Engineer: The target is a bacterial restriction endonuclease: MSSKKLGQELKIITDGELEQLRERLKPLIGVQFDILSIPEQILIGFEPSQVGTLVGTLMDACIPMLPQIPTTRGALPDVGLKKHEGIQGEREGYPDYIHTSDKRLELKLLFVDNPEIQMKKPPTPREPSARLTQKVTKKNVIPDRDVLLVIAYNLQKNITRKGMYTPTIVDLGLFSVYECIEARDKRMEESGGKWFGNYETPTILSKGGKKKRKEGIELNDSAYGRKKSENRDYNEDTNFGKLNRIPYKPLQAFLKKHKINTKK

The starting minibinder is: NKEKEKNRYINRALKALKDFRISIKSRKLTPEEFKLAGDFLIEVIDKFVEVLDKYFGLDKEDIKAFLKLKKKIREDIKERS

Modelled complex:
């Protein structure tokens, strides 16, 4: 019997342990990814979600390589993160990292607003794409070791490259993965939601499709709803795990601090 | 395992870069603005390939898709000049 089952039933990571880990990770705050510096003229022409998708994807790839990436601050101190080797044959590993303190970290990037930047549209509340997917379950979580690390970043003026904005880490949020997924799963159960891959997942109809069904017209998925190739509730499968949809108060407080609306 | 991880990073990066190129092409930019956006993408590609190469050790096939994308961006810039 693995100690994982016993630990899962007995202990949850404490606020003190989370704060100790945050202190070890604090040097990440202020790190600028100079290789992703963006001309201001491009930012004016785009919506935040377009820039955030590009920057977030590339920045996520850079995180395990931090000691080897030149920054405007020079060499970064080793904060103790080691990439977790995935289980052979699995498509997606959990967690992302193991810290030298033996805590396990699942890392999510959170693009937050910088009010000094004028982009194409006034900001509307954006729903972040960061999520704890269905692959993060009570079976593979170790309650006293597993931490959700949310790295908040925005684009800030580059001091040495005039007219350039650079992705910069501005805040760190650390949370119990166990508490997050417990809240996620409770909300999913109470709403009658189901994870991806269930044949019983209902077709999501467009506004026009809903109208025609009320009129008694026979529908097909390609005309009025999600296509047959998406023969499942893709949004329901991933939306329960979106960080802003997890009803865990400490996580919600962190998101609200960064002006991200949470769902009840 | 390491080869599979490398391919995952490459594919994610290429998708994000290609999607941004499409976004640039769909906008009504002046030729000068378009060149600025295209040059930005080329610079990002070059720097990101350098990072991936340091971390994974890329071979010719790994780099080929990035070179093809840069060539398409350069052609886009010329078309709008």
């Amino acid at each position: 019997m693995s100690s994982k089952k016993l630990g899962q039933e007995l202990k949850i990571i404490t606020d003190g342990e989370l704060e100790q880990l945050r202190e070890r990770l604090k040097p990440l705050i202020g790190v600028q990814f100079d290789i992703l510096s963006i001309p201001e003229q491009i930012l004016i022409g785009f919506e935040p979600s377009q820039v955030g998708t590009l920057v977030g994807t590339l920045m996520d790839a850079c995180i395990p390589m931090l000691p080897q990436i030149p920054t405007t601050r020079g060499a970064l101190p080793d904060v103790g993160l080691k990439k977790h080797e995935g289980i052979q044959g699995e498509r997606e590993g959990y967690p992302d990292y193991i810290h030298t303190s033996d805590k396990r970290l699942e890392l999510k990037l959170l693009f937050v607003d910088n009010p000094e930047i004028q982009m194409k549209k006034p900001p509307t509340p954006r729903e972040p794409s960061a999520r704890l997917t269905q692959k993060v379950t009570k079976k593979n979580v170790i309650p006293d070791r597993d931490v959700l690390l949310v790295i908040a970043y925005n684009l800030q003026k580059n001091i040495t490259r005039k007219g350039m904005y650079t992705p910069t880490i501005v805040d760190l949020g650390l949370f119990s993965v166990y508490e997050c997924i417990e809240a996620r799963d409770k909300r999913m159960e109470e709403s009658g939601g189901k994870w991806f891959g269930n044949y019983e997942t209902p077709t999501i109809l467009s506004k026009g499709g809903k109208k025609k069904r009320k009129e008694g017209i026979e529908l097909n998925d390609s005309a009025y709803g999600r296509k047959k190739s998406e023969n499942r509730d893709y949004n329901e499968d991933t939306n329960f795990g979106k960080l802003n949809r997890i009803p865990y108060k400490p996580l919600q407080a962190f998101l609200k601090k960064h002006k991200i609306n949470t769902k009840k | 395992n390491k080869e599979k991880e490398k391919n995952r990073y490459i594919n994610r990066a290429l998708k994000a870069l290609k999607d941004f190129r499409i976004s640039i092409k769909s906008r009504k930019l002046t030729p000068e603005e378009f060149k600025l956006a295209g040059d930005f993408l080329i610079e990002v590609i070059d720097k990101f390939v350098e990072v991936l190469d340091k971390y994974f050790g890329l071979d010719k096939e790994d780099i080929k898709a990035f070179l093809k994308l840069k060539k398409k961006i350069r052609e886009d810039i010329k078309e709008r000049s």

Analyst: Every structure and binding effect discussed here is computed, not measured.

Engineer: What happens with the binder edits R8->E, F20->V, L36->K and A37->G?

Analyst: Predicted binding is greatly reduced. In helix 1, valine keeps the ring's contacts with target F46 and L54 but no longer reaches Q50. In helix 2, L36 lay against target P39 and Q41, and A37 against I42; their replacements only graze the surface. Position 8 has no stable contact either way. Thinner hydrophobic packing is a likely cause.

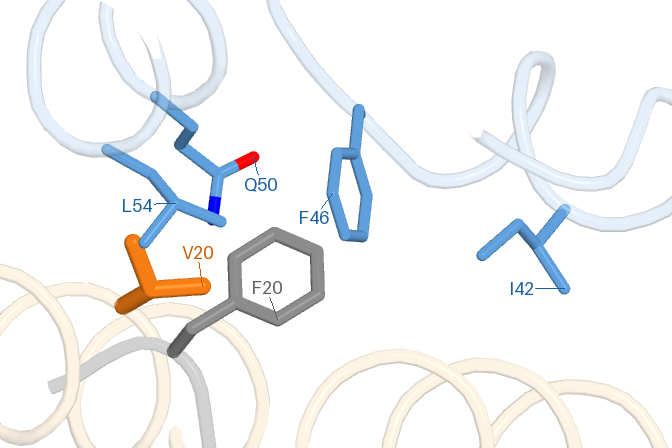
F20->V near target F46, Q50 and L54, with the old side chain gray, the new one orange and target residues blue. In every panel, a dashed line is a polar contact in that particular model; the text counts only contacts that most of the models share.

Engineer: What about Y9->N, F20->A, L36->I and F40->E on the starting design?

Analyst: Predicted binding is weaker. F40, in helix 2, covered target I38, P39, I42 and L54. Glutamate hydrogen-bonds to Q41 but keeps only P39 from that nonpolar group. Binder A20 retains just target F46, N9 leaves target A61, and the binder shifts. The new hydrogen bond probably cannot repay so much lost aromatic surface.

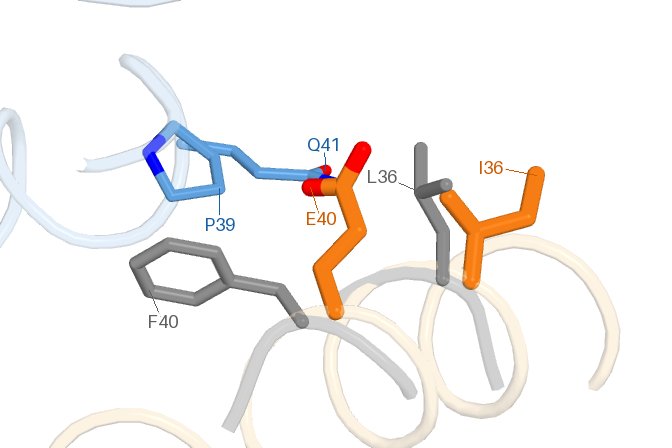
F40->E and L36->I beside target P39 and Q41.

Engineer: And R12->K, L17->D, I24->E and R27->Y?

Analyst: These are predicted to weaken binding sharply. Lysine preserves the salt bridge to target D60, but the acids give up hydrophobic contacts, position 17 with target L54 and position 24 with F46. In the binder's loop, R27 hydrogen-bonded to target Q50 and the G45 backbone, whereas tyrosine holds nothing steadily. Any of these losses could contribute.

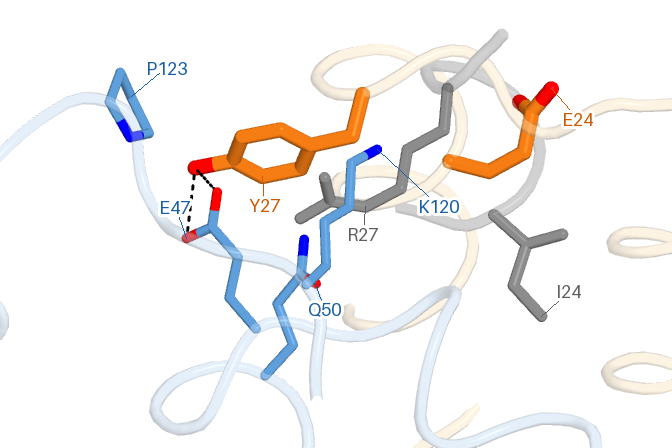
R27->Y and I24->E with target E47, Q50 and K120.

Engineer: How do N1->K, R8->G, R12->K and K54->T fare?

Analyst: Predicted binding is reduced, so the starting design remains the best so far. This time binder K12 only brushes target D60, without a salt bridge. The other positions had little or no contact. The missing bridge may matter, as may placing flexible glycine in helix 1.

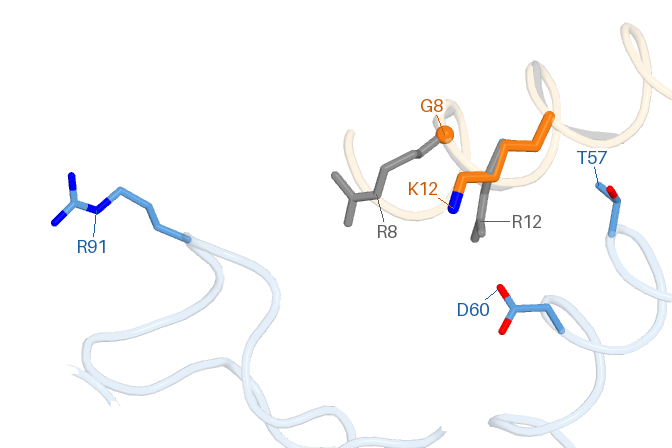
R12->K and R8->G near target T57, D60 and R91.

Engineer: What do Y9->E and L67->E do?

Analyst: Predicted binding is improved, making this the best design so far. Binder position 9 rests on target A61 both before and after, while position 67, in helix 3, has no stable contact in either form. The contacts don't explain the gain.

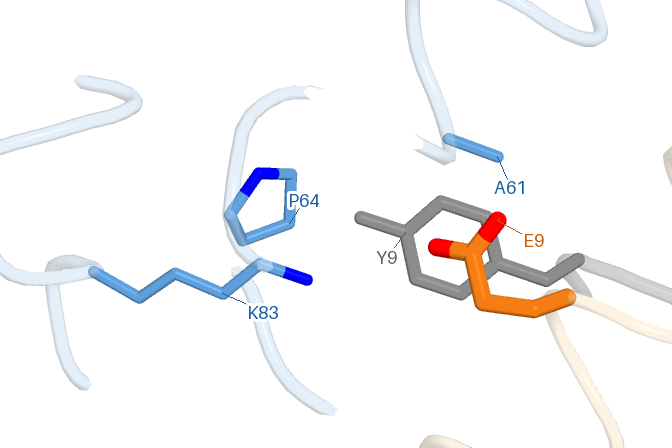
Y9->E with target A61, P64 and K83.

Engineer: Building on that, what about E5->Q, L36->I and F40->L?

Analyst: They are predicted to impair binding severely. Leucine 40 still meets target I38, P39 and I42 but loses the ring's reach to S37 and L54. Isoleucine 36 trades target Q41 for P39, and glutamine 5 makes only glancing contact. This broad patch may need an aromatic ring, though that edit isn't isolated.

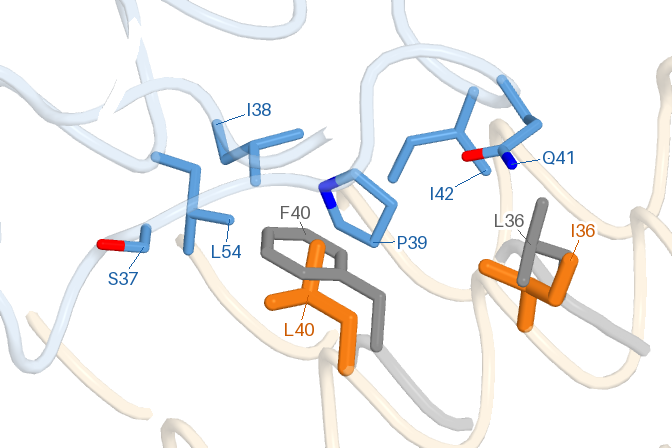
F40->L and L36->I near target I38, P39, I42 and L54.

Engineer: Suppose the edits are R8->Q, L17->S, K47->R and Y55->Q.

Analyst: Predicted binding is stronger, and all four join the best design so far. Glutamine 8 removes a positive charge near target K83. Along helix 2, R47 adds target L58 to its I35 contact, and Q55 adds P64 to M65. Serine 17 mostly releases target L54, but binder L41 and V44 now pack there. Closer seating of helix 2 could explain the gain.

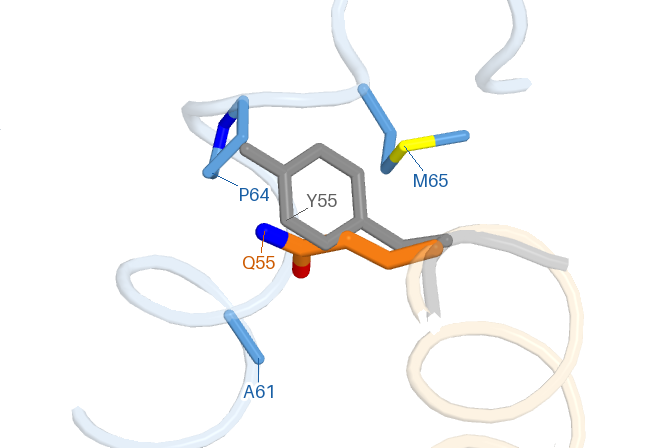
Y55->Q beside target A61, P64 and M65.

Engineer: What comes of A16->M, L36->Y, L41->A and L52->Y?

Analyst: Predicted binding is much weaker. Binder positions 16 and 41 both lose target L54, and tyrosine 36 moves from target P39 and Q41 to I42. Tyrosine 52 gains target A61, but the binder shifts, taking I24 and R27 off target F46. The added bulk may not fit the original seating.

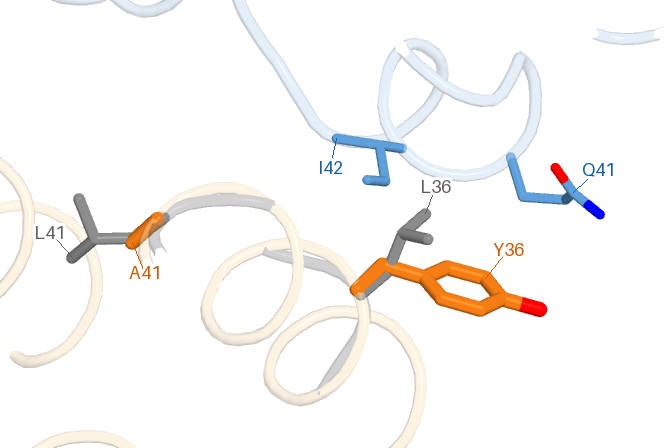
L36->Y and L41->A with target Q41 and I42.

Engineer: And the pair R12->I and L36->M?

Analyst: It is predicted to weaken binding greatly. Isoleucine 12 touches target A61 but has no charge to pair with D60. Methionine 36 exchanges target P39 for I42, and the binder adopts a different pose. The salt bridge may have helped position helix 1, although the methionine could also be responsible.

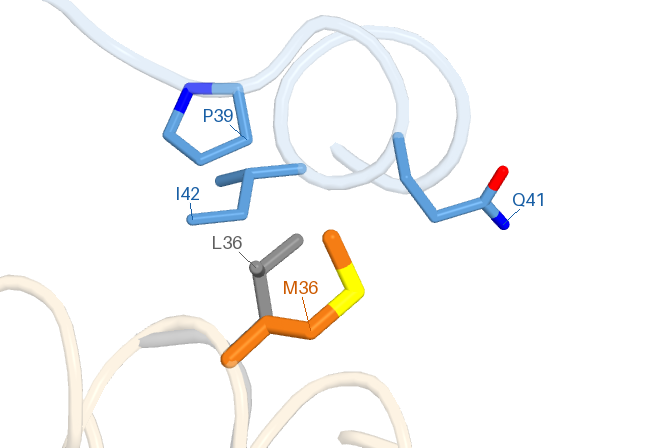
L36->M near target P39, Q41 and I42.

Engineer: What about A16->K, F20->W, R27->P and R47->M?

Analyst: Predicted binding is drastically reduced, and the binder can't be placed reliably, so its new contacts are unknown. Binder A16 sat against target L54 and T57, with F20 on F46, Q50 and L54. Larger side chains could crowd that surface, and proline cannot supply R27's hydrogen bond to the target backbone.

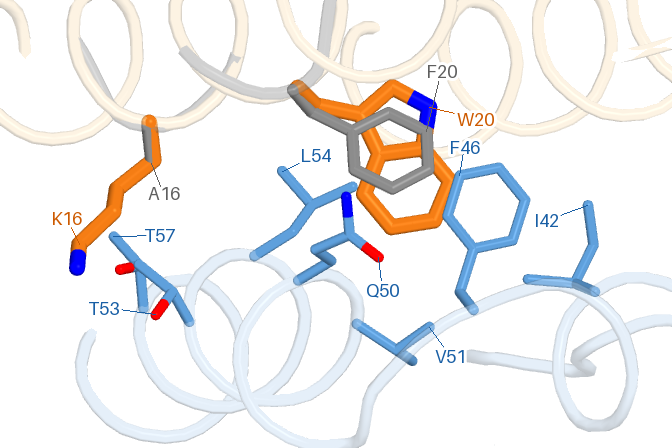
F20->W and A16->K overlaid on the earlier pose, near target F46, Q50, L54 and T57.

Engineer: How about A16->G, L41->I and E43->R?

Analyst: Predicted binding is far weaker. Glycine removes the methyl that lay on target L54 and T57, isoleucine 41 moves from target L54 to L58, and arginine 43 finds no steady partner. The binder slides, pulling its F20 and I24 off target F46. Together with the methionine and lysine variants, this suggests that alanine is about the size position 16 accommodates.

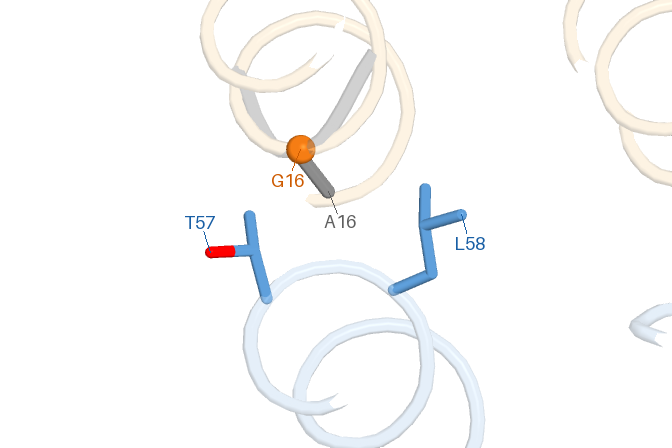
A16->G beside target T57 and L58.

Engineer: What happens with E5->L, Q8->R and L36->V?

Analyst: They are predicted to strengthen binding, giving a new best design so far. Previously idle, binder positions 5 and 8 now engage: leucine lies on target K83 and E85, and arginine hydrogen-bonds to the H84 and E85 backbone despite K83's like charge. Binder E9 forms a salt bridge with K83, while R12 switches from target D60 to D96. Valine 36 covers target P39 and I42. The extended grip of helix 1 plausibly helps, but no single edit can be credited.

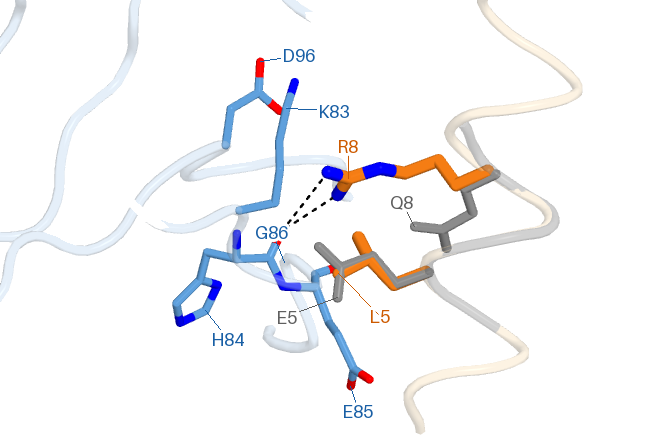
Q8->R and E5->L with target K83, H84, E85 and D96.

Engineer: From there, what do K2->E, F20->Y, E43->R and F48->Y do?

Analyst: Predicted binding is heavily reduced. Arginine 43 and tyrosine 48 gain hydrogen bonds to the target backbone at S37 and L54, respectively. However, tyrosine 20 loses target F46, and tyrosine 48 loses A61. Position 2 stays out of contact. Hydroxyl groups may suit these largely nonpolar sites poorly, even when one finds a partner.

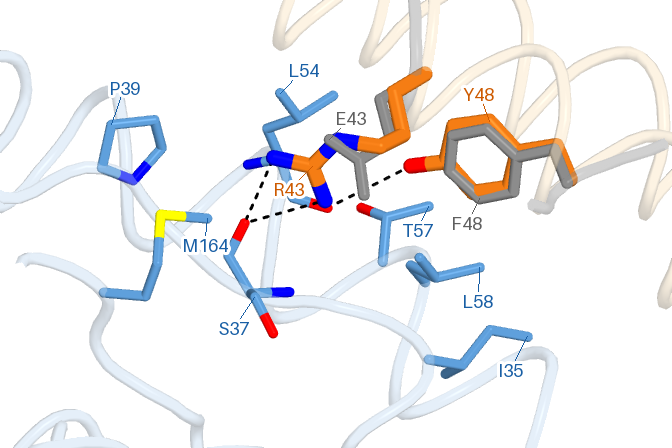
F48->Y and E43->R near target S37, L54, T57 and L58.

Engineer: And L41->I, K54->G and Q55->P?

Analyst: These are predicted to impair binding greatly. Isoleucine 41 loses target L54, and binder R12 returns from target D96 to D60. Binder K54 had only skimmed the target, and proline 55 still touches target M65. Glycine followed by proline could destabilize helix 2, which contacts alone wouldn't reveal.

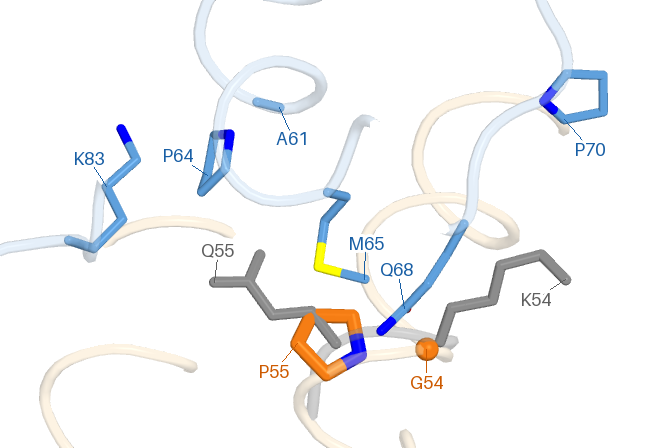
Q55->P and K54->G near target P64, M65, Q68 and P70.

Engineer: What about S17->F, V36->N, A37->V and L41->M?

Analyst: Predicted binding is much weaker. Phenylalanine 17 gains packing on target L54 and L58, and valine 37 adds I42 to F46. But polar asparagine 36 gives up its hold on target P39 and I42, and methionine 41 leaves L54. The new bulk apparently doesn't compensate, and may displace its neighbors.

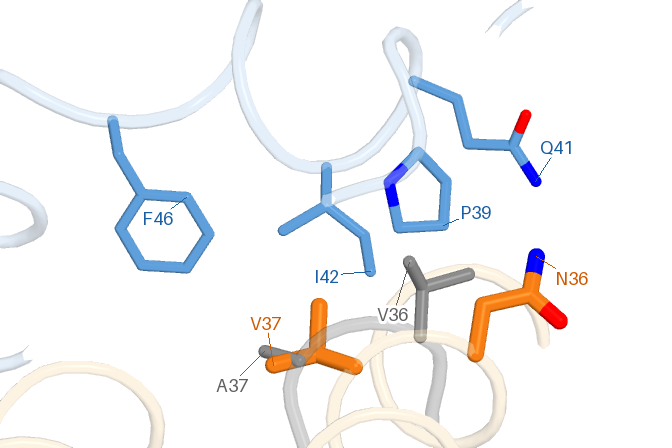
A37->V and V36->N with target P39, Q41, I42 and F46.

Engineer: How do S23->A, F48->T, E50->D and Q55->N fare?

Analyst: Predicted binding is strongly reduced. Binder F48 spanned target T57, L58 and A61, whereas threonine reaches only L58. Alanine 23 cannot make serine's hydrogen bond to target Q50. Positions 50 and 55 change little in contact, but binder L5 and E9 lose their packing on target K83. The lost ring and hydrogen bond are both plausible causes.

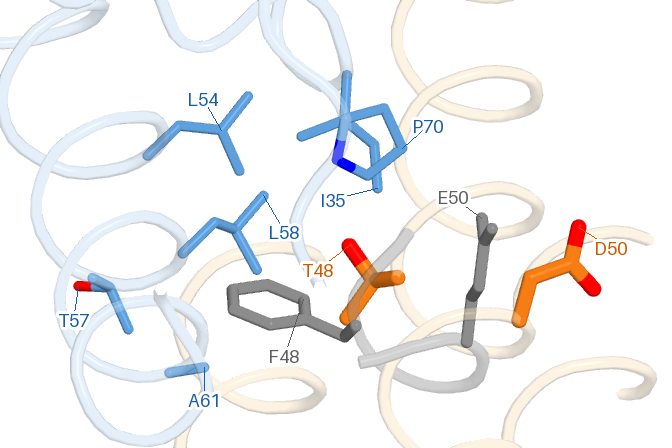
F48->T and E50->D near target I35, T57, L58 and A61.

Engineer: Which design is best overall?

Analyst: The one carrying E5->L, Y9->E, L17->S, L36->V, K47->R, Y55->Q and L67->E, with position 8 back to arginine. Its predicted binding is far stronger than the start's, and its modelled interface is confident: NKEKLKNREINRALKASKDFRISIKSRKLTPEEFKVAGDFLIEVIDRFVEVLDKQFGLDKEDIKAFEKLKKKIREDIKERS

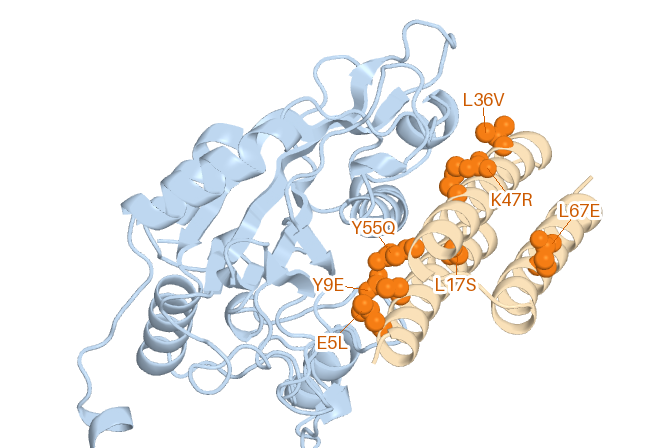
The final complex, with the target pale blue, the binder pale orange and side chains that differ from the start as orange spheres.

Engineer: So what does this target want from a binder?

Analyst: The predictions favor a fitted hydrophobic center: binder F20 on target F46 and L54, F40 on I38, P39 and I42, and F48 on T57, L58 and A61. Around those rings, they favor small alanines at 16 and 37, compact V36, I24 against target F46, and L41 against L54.

At the edges, they favor binder S23 and R27 hydrogen-bonding to target Q50, and long R47 reaching I35 and L58. On helix 1, L5, R8 and E9 engage target K83 through E85, while R12 pairs with an aspartate.

They disfavor replacing the three phenylalanines, adding bulk or charge in the center, and putting glycine or proline in the helices. Because the edits came in groups, these preferences are inferred from combinations.